# Substitutions in a nanobody against an Immunity protein 63 domain-containing protein

The target is a bacterial Immunity protein 63 domain-containing protein.

Target sequence: MPDFTRDEILLRACKALVYNFANQVEEGRDVVHTRTFNYFLHPEDRYVYYGASVSVTDETKNHPEHAVPCAVLINECFRLLKEDKLSHDQIAHLLKKHWKIVRITKEESKKLDFELGYKSKMPDGWSFEEGDTFERFKLGKSS

Starting nanobody, numbered sequentially rather than by an antibody scheme: DVQLQASGGGSVQAGGSLRLSCVASQNNYVALEEGWYRQVPGSQRERVALIEDGKTEYAGSVEGRFTISRDNAKNSIYLQMNNLKPEDSAVYYCRAEFMSEYWGQGTQVTVSS

A model of the two together, with the target as the first chain:
């Protein structure tokens, strides 16, 4: 009988990921495939699903989109570990904050990818430590 | 299939109050901006109230009389309309926007003098 909440399981996964990344830094390595997130928590969206765009309906094609691209999550964790100014626990909580999936429409995904160019990056000036998890979606607003 | 359900319209005498509700059908929908608009036949749809990141904005004609709010637990937004005037009579629409916008069906508000 599991005694852990989804939130506790997510935090434990983030701590495990940061521990793994820290070991890699000590070994002189800093390259991890983005599939790593899904391998640590499967199915991933059971634990990191935040919600669906208001435009998603039962009849609308949609797919999971990370609010912060996985490549950014990985690179920022390695940056912070190399800087060695935050604890592993602090880095794990930042990872947990930004590790979120929103289901979006096909049209919204195309806007991110082609019109805004944010398929694999966050907007200039965004900060992992203090930035809004949903910032690249906010730049996609039609108004 | 309706993602936003607006309700609470009706007839009221001038000086009265109404509370409009807009309930999202999906429990965890995400919006970056939500609001209420109104339209009188023959006119353009007019912005009445907005809420974005907890900050509110109002049309000058309703400021001080109307209040927009959000209840995250009920996944709903509301428009409390006090001191209603005949010129507030219109069809009221709720709107939510993520990267694309979605409109609720309208609810009629009629204010008699």
């Amino acid at each position: 009988m599991p005694d852990f909440t989804r939130d506790e399981i997510l935090l434990r996964a983030c701590k495990a990921l940061v521990y793994n990344f820290a070991n890699q830094v000590e070994e002189g390595r800093d390259v991890v495939h983005t599939r790593t997130f899904n391998y640590f928590l499967h199915p991933e969206d059971r634990y990191v699903y935040y919600g669906a765009s208001v435009s998603v309906t039962d009849e609308t094609k949609n797919h999971p989109e990370h609010a912060v691209p996985c490549a950014v999550l990985i690179n920022e964790c390695f940056r912070l570990l190399k800087e060695d100014k935050l604890s592993h626990d602090q880095i794990a909580h930042l990872l947990k904050k930004h590790w979120k999936i929103v289901r979006i429409t096909k049209e919204e995904s195309k806007k991110l990818d082609f019109e805004l160019g944010y398929k694999s990056k966050m907007p200039d000036g965004w900060s992992f430590e203090e930035g809004d998890t949903f910032e690249r979606f906010k730049l996609g607003k039609s108004s | 299939d309706v993602q936003l359900q607006a309700s609470g319209g009706g007839s009221v005498q001038a000086g009265g109050s109404l509370r409009l509700s807009c309930v999202a059908s999906q429990n965890n929908y995400v919006a970056l901006e939500e609001g209420w608009y109104r339209q009188v036949p023959g006119s353009q749809r007019e912005r009445v109230a907005l809420i974005e990141d907890g900050k509110t904005e109002y049309a000058g004609s309703v400021e001080g009389r109307f209040t927009i709010s959000r209840d995250n637990a009920k996944n709903s937004i509301y428009l409390q309309m006090n001191n209603l005037k005949p010129e507030d009579s219109a069809v009221y629409y709720c709107r939510a926007e993520f990267m694309s916008e979605y409109w609720g069906q309208g609810t009629q508000v009629t204010v008699s003098s």

None of these binders has been made or assayed; all structures and binding outcomes are computed.

## Design 1: M99->T and S100->Y

The M99->T, S100->Y variant is predicted to bind far worse than the starting nanobody, which remains the running best. In CDR3, M99 lies against target E108, K111, L112, F137 and G140, while S100 only grazes the surface. The variant cannot be placed reliably on the target. Short, branched threonine may lack methionine's reach, although the bulky tyrosine could also interfere.

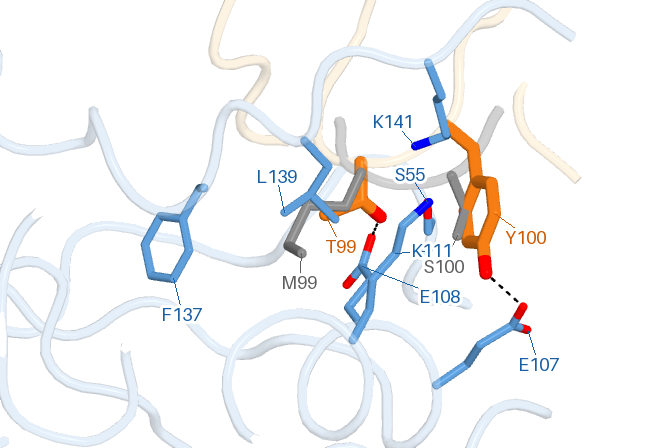
M99->T and S100->Y near target S55, E108, K111 and F137, with old side chains gray, new ones orange and target residues blue. In every panel, a dashed line is a polar contact in that particular model; the text goes by what most predictions agree on, which may be fewer bonds.

## Design 2: Y29->K and M99->F

With Y29->K and M99->F, the modelled complex seems more loosely bound, and neither substitution is kept. Y29 in CDR1 originally rests on target V54; the new contacts are uncertain. Lysine would bring a charge beside that valine, and a rigid ring may fit poorly where the binder's flexible M99 lies along the target helices.

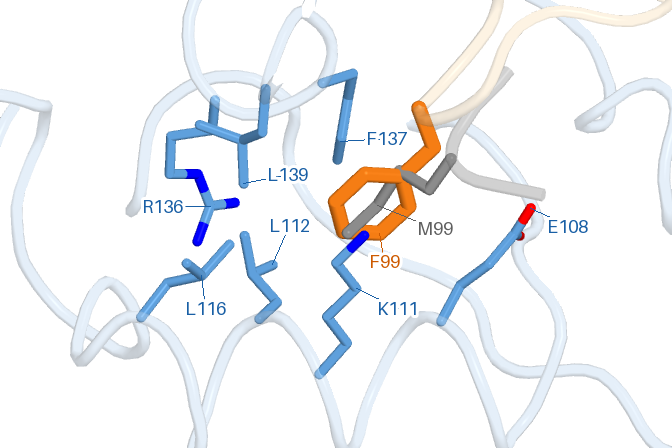
M99->F beside target E108, K111, L112 and F137.

## Design 3: E33->Q and S100->R

With E33->Q and S100->R on the binder, predicted affinity roughly matches the running best, which stays unchanged. Neutral glutamine removes a CDR1 salt bridge to target K141, and binder E52 loses its bridge to the same lysine. R100 merely brushes target S55. The bridges may be dispensable, or their loss may be offset by gains such as a backbone hydrogen bond between binder M99 and target F137.

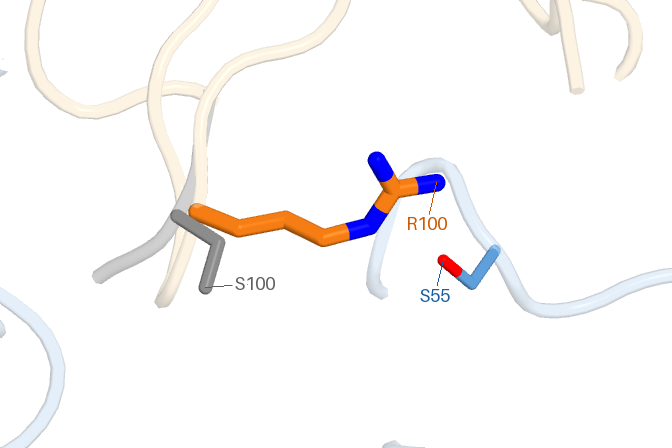
S100->R near target S55, with the old binder laid onto the new pose.

## Design 4: E97->D, F98->L and M99->F

The expected effect of E97->D, F98->L and M99->F is much weaker binding, so all three are dropped. In the running best's CDR3, E97 hydrogen-bonds to target S142 and S143, and F98 nestles among target S53, V102, I104 and F137. No dependable arrangement emerges for the variant. Each substitution preserves charge or hydrophobicity, which suggests that length and shape matter in this stretch.

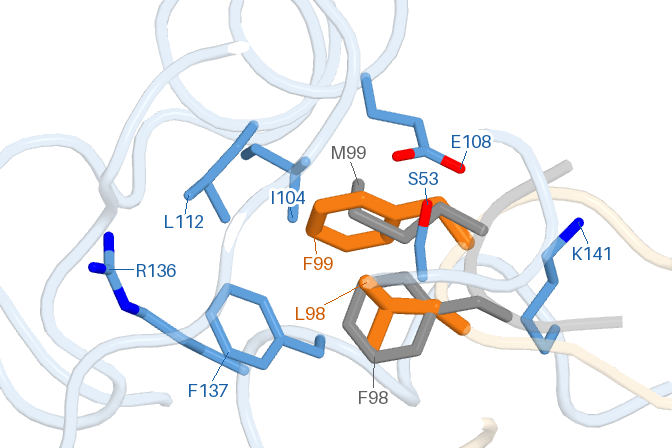
F98->L and M99->F among target S53, I104, E108, L112 and F137.

## Design 5: D53->N and F98->L

The D53->N, F98->L variant is predicted to bind worse and is set aside. Asparagine cannot preserve the salt bridge from D53 in CDR2 to target K138, and leucine offers less surface than phenylalanine to the hydrophobic patch around target I104. Either loss could contribute, but the variant's position is too uncertain to tell.

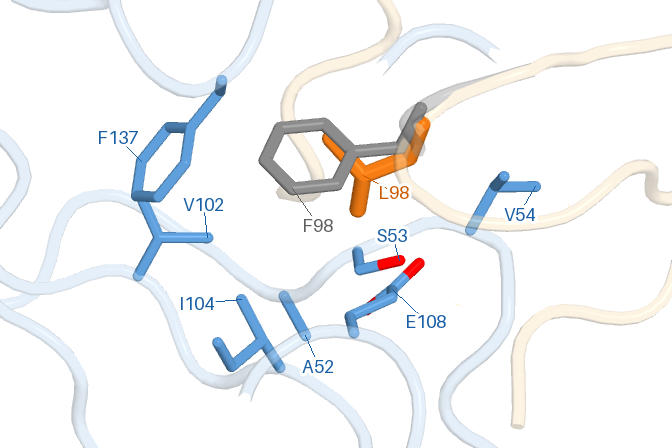
F98->L near target V102, I104 and F137, with the variant laid onto the earlier pose.

## Design 6: Y29->I and E52->I

With Y29->I and E52->I, the computed complex seems about as tightly bound, so the running best stands. I29 rests on target V54 as tyrosine does, suggesting that this contact needs no ring. I52 in CDR2 has no lasting contact, and the salt bridges from binder positions 33 and 52 to target K141 disappear. As in design 3, losing them brings little apparent net cost.

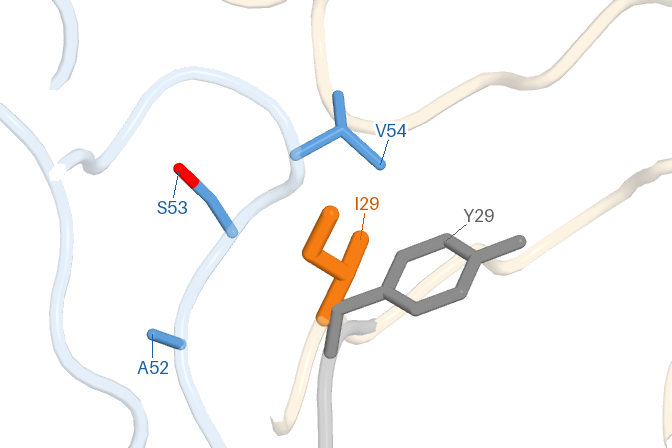
Y29->I beside target A52, S53 and V54.

## Design 7: E57->K and Y102->H

With E57->K and Y102->H on the binder, predicted affinity rises greatly, making this the running best. In CDR3, Y102 leans on target V54, whereas the smaller, polar ring of H102 meets target S55 and hydrogen-bonds to it. New hydrogen bonds also join binder R95 to target S143, and the backbones of binder M99 and target S142. Position 57 in CDR2 has no steady contact before or after, so histidine is the likelier contributor, though the charge reversal is not tested separately.

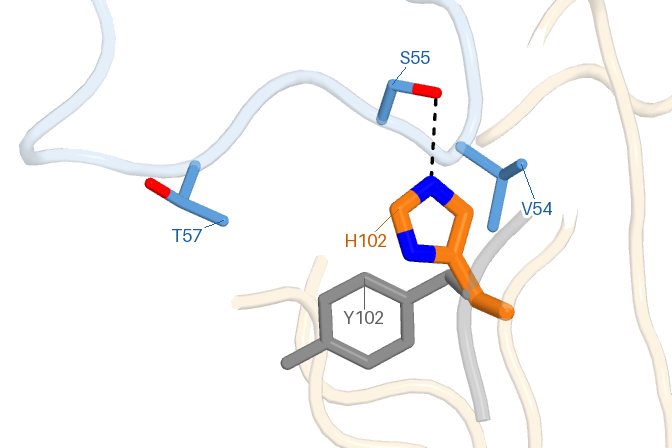
Y102->H beside target V54, S55 and T57.

## Design 8: Y29->L, R95->I and E97->G

The expected effect of Y29->L, R95->I and E97->G is much weaker binding, and they are discarded. L29 still touches target V54. In CDR3, however, isoleucine loses arginine's hydrogen bond to target S143, and glycine gives up glutamate's packing against target K141 and its bonds to S142 and S143. A poorer hold on the target's C-terminal tail is a plausible cause.

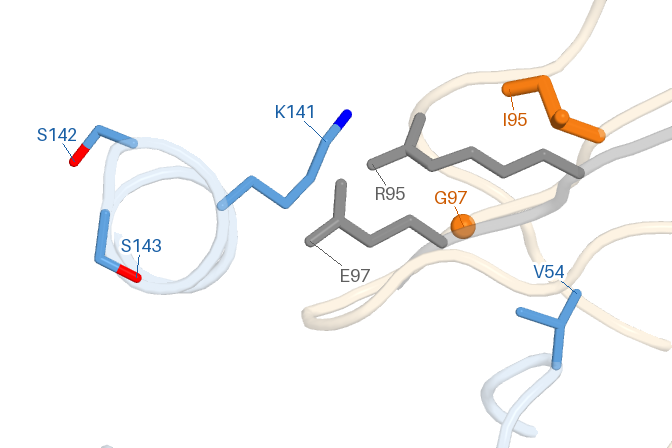
R95->I and E97->G with target V54, K141, S142 and S143.

## Design 9: Y29->S, M99->F and H102->Y

The Y29->S, M99->F, H102->Y variant is predicted to bind far worse and is not retained. Its contacts cannot be trusted, but serine offers little to pack against target V54, and the reversion removes the histidine that bonds to target S55. Phenylalanine at binder position 99 again accompanies a decline, though never as a lone substitution.

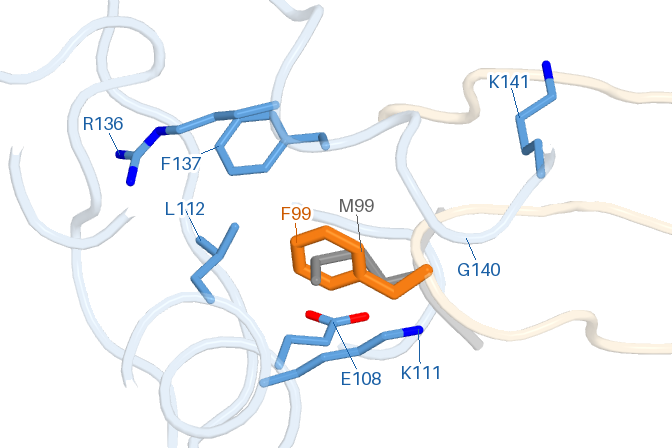
M99->F near target E108, K111, L112 and G140.

## Design 10: D53->G and F98->L

With D53->G and F98->L, the modelled complex seems far more loosely bound, leaving the running best in place. No clear binding orientation emerges. As in design 5, the binder sacrifices both the charge that pairs with target K138 and the ring that meets target V102, I104 and F137. Glycine may additionally make CDR2 too flexible.

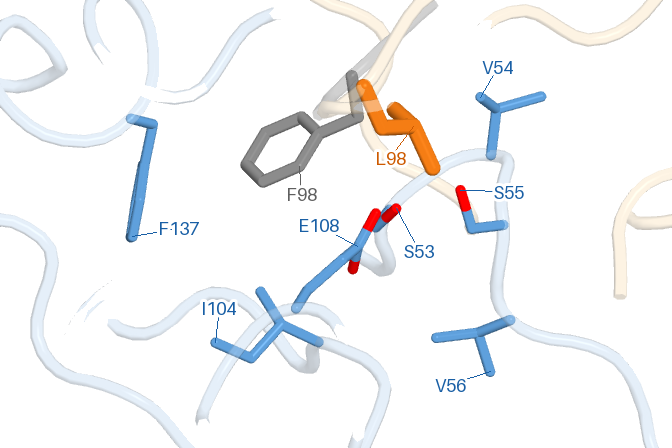
F98->L near target S53, I104 and F137, with the variant superimposed on the earlier pose.

## Design 11: V30->L and M99->N

With V30->L and M99->N on the binder, predicted affinity falls below the running best, and the pair is dropped. V30 in CDR1 lies along target Y50, G51 and A52, with backbone hydrogen bonds to target A52 and V54. The variant sits differently: L30 meets target S53, I104, E108 and F137, largely the site that binder F98 otherwise fills, while N99 moves to target D132 and F134. Valine's preference for extended backbones may help maintain the original strand pairing.

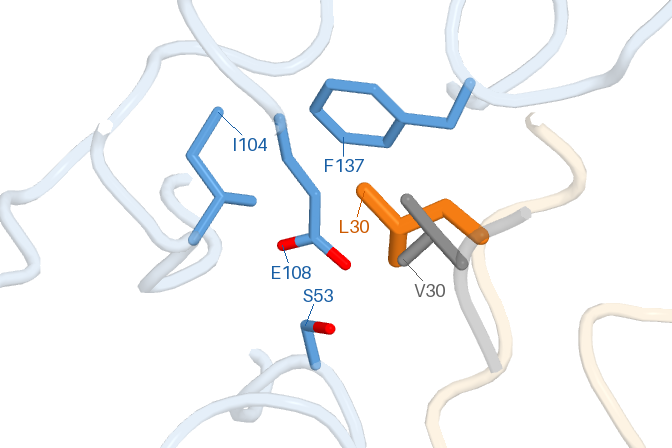
V30->L among target S53, I104, E108 and F137, with the old binder laid onto the new pose.

## Design 12: N28->L, L32->I and E52->Y

The expected effect of N28->L, L32->I and E52->Y is much weaker binding, so none is carried forward. In CDR1, position 28 trades a backbone hydrogen bond with target A52 for packing on target G51, and position 32 exchanges target K141 for F134. Y52 replaces its salt bridge with hydrogen bonds to target D132 and K138. Binder D53 also loses its bridge to K138, and binder V30 its backbone bond to target V54. The new contacts apparently fail to repay these losses.

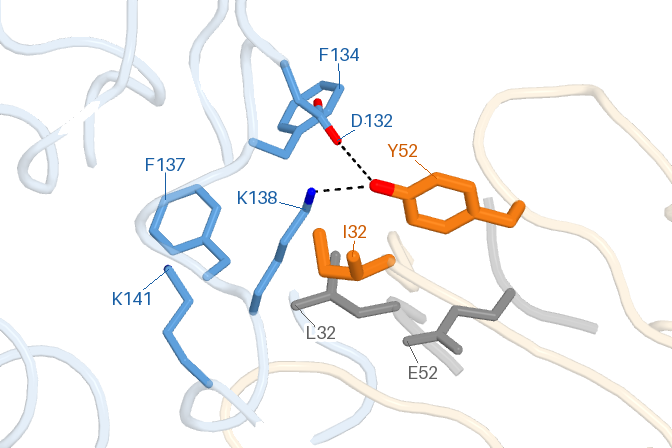
L32->I and E52->Y near target D132, F134, F137, K138 and K141.

## Design 13: A96->M and S100->N

The A96->M, S100->N variant is predicted to bind better and becomes the running best. Both positions lie in CDR3. Methionine keeps alanine's contact with target V54 and offers more nonpolar surface. Asparagine turns serine's glancing approach to target S142 into a hydrogen bond, presumably because its amide reaches farther. Either or both may supply the gain.

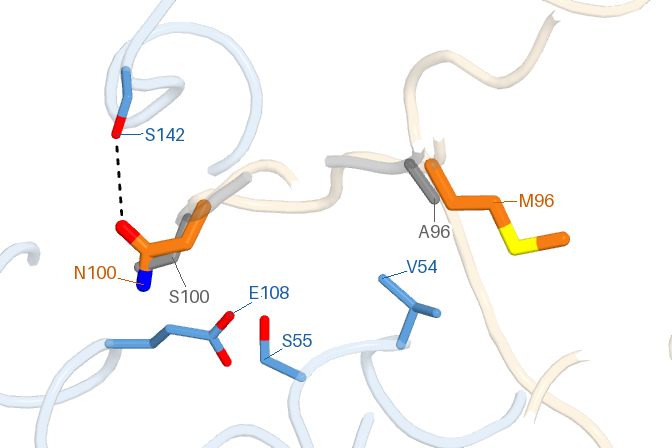
A96->M and S100->N with target V54, S55, E108 and S142.

## Design 14: M96->W and F98->G

With M96->W and F98->G, the computed complex seems far more loosely bound, and both are rejected. The variant has no well-defined placement. Glycine would leave the patch at target V102, I104 and F137 uncovered, while tryptophan may be too bulky for methionine's place beside target V54.

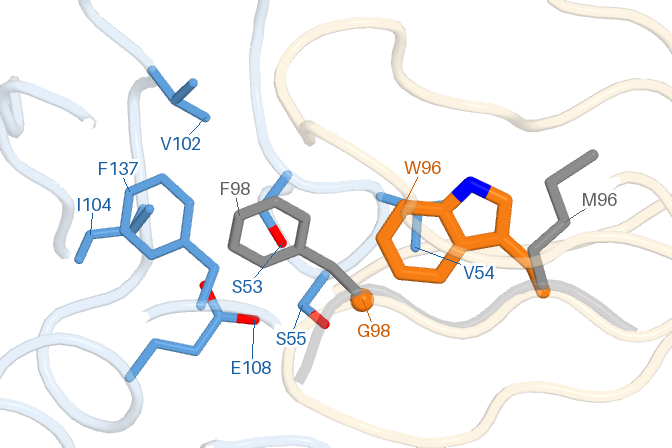
M96->W and F98->G near target V54, V102, I104 and F137, with the variant laid onto the earlier pose.

## Design 15: Q26->N, L32->F and K57->T

With Q26->N, L32->F and K57->T on the binder, predicted affinity increases, and this becomes the running best. In CDR1, Q26 simply touches target V56, whereas the shorter N26 hydrogen-bonds to the backbone of target S53 and V56. F32 keeps leucine's contacts with target F137 and K138 and trades K141 for F134, bringing aromatic rings together. Binder position 57 still makes no steady contact, so the CDR1 changes are the likelier explanation.

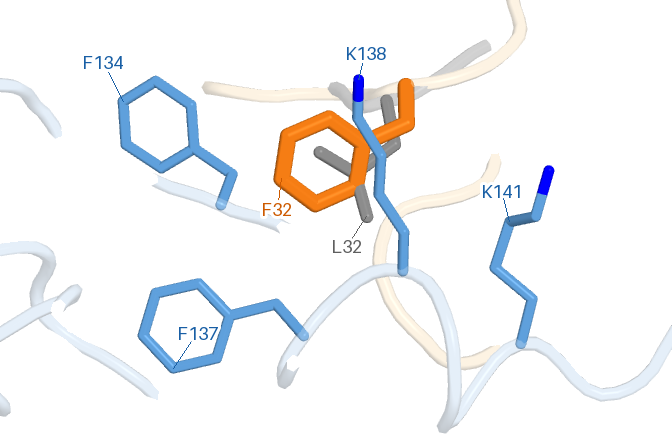
L32->F beside target F134, F137, K138 and K141.

## Design 16: F32->Y and F98->D

The expected effect of F32->Y and F98->D is much weaker binding, so the running best is retained. Y32 keeps the same target partners as phenylalanine. D98 forms hydrogen bonds with the target backbone at V54 and L139, but abandons the hydrophobic patch and puts a negative charge near target E108. Lost packing and repulsion at binder position 98 probably dominate.

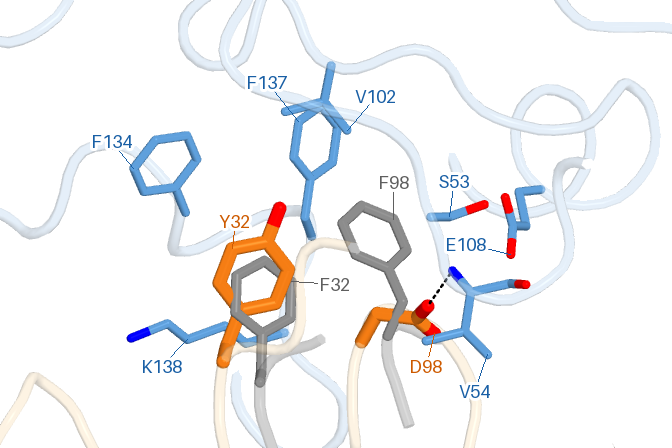
F32->Y and F98->D with target V54, V102, E108, F134 and F137.

## The final design and what the target favors

Design 15 is the best overall and is predicted to bind far better than the start. Its net substitutions are Q26->N, L32->F, E57->T, A96->M, S100->N and Y102->H.

Final sequence: DVQLQASGGGSVQAGGSLRLSCVASNNNYVAFEEGWYRQVPGSQRERVALIEDGKTTYAGSVEGRFTISRDNAKNSIYLQMNNLKPEDSAVYYCRMEFMNEHWGQGTQVTVSS

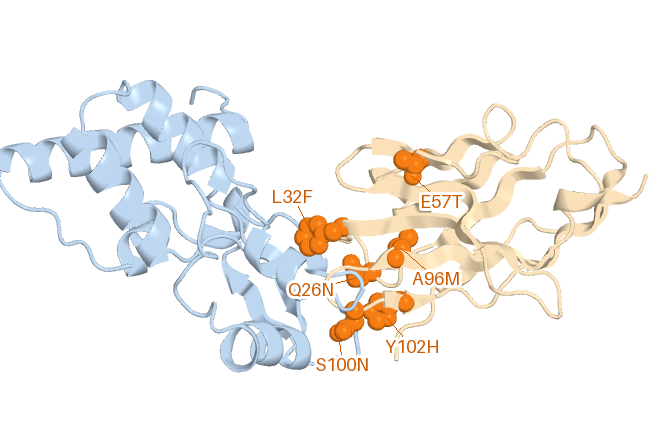
The final complex, with the target pale blue, the binder pale orange and side chains that differ from the start as orange spheres.

The predictions favor a hydrophobic center in CDR3: aromatic F98 against target V102, I104 and F137, and long, flexible M99 along target E108 and K111. Around it they favor hydrogen-bonding side chains, with binder R95, E97 and N100 holding target S142 and S143, and binder H102 meeting target S55.

They also favor binder N26, N28 and V30 bonded to the target backbone between A52 and V56, nonpolar surface at binder positions 29 and 96 against target V54, and binder F32 beside target F134 and F137. The salt bridges to target K141 appear negotiable, whereas every design that loses the bridge to target K138 fares worse.

Because the substitutions come in groups, these individual roles remain inferences. The predictions argue most consistently against shrinking or charging binder F98 and replacing M99, and they also discourage disturbing the CDR1 strand pairing or stripping the polar contacts to the target's tail.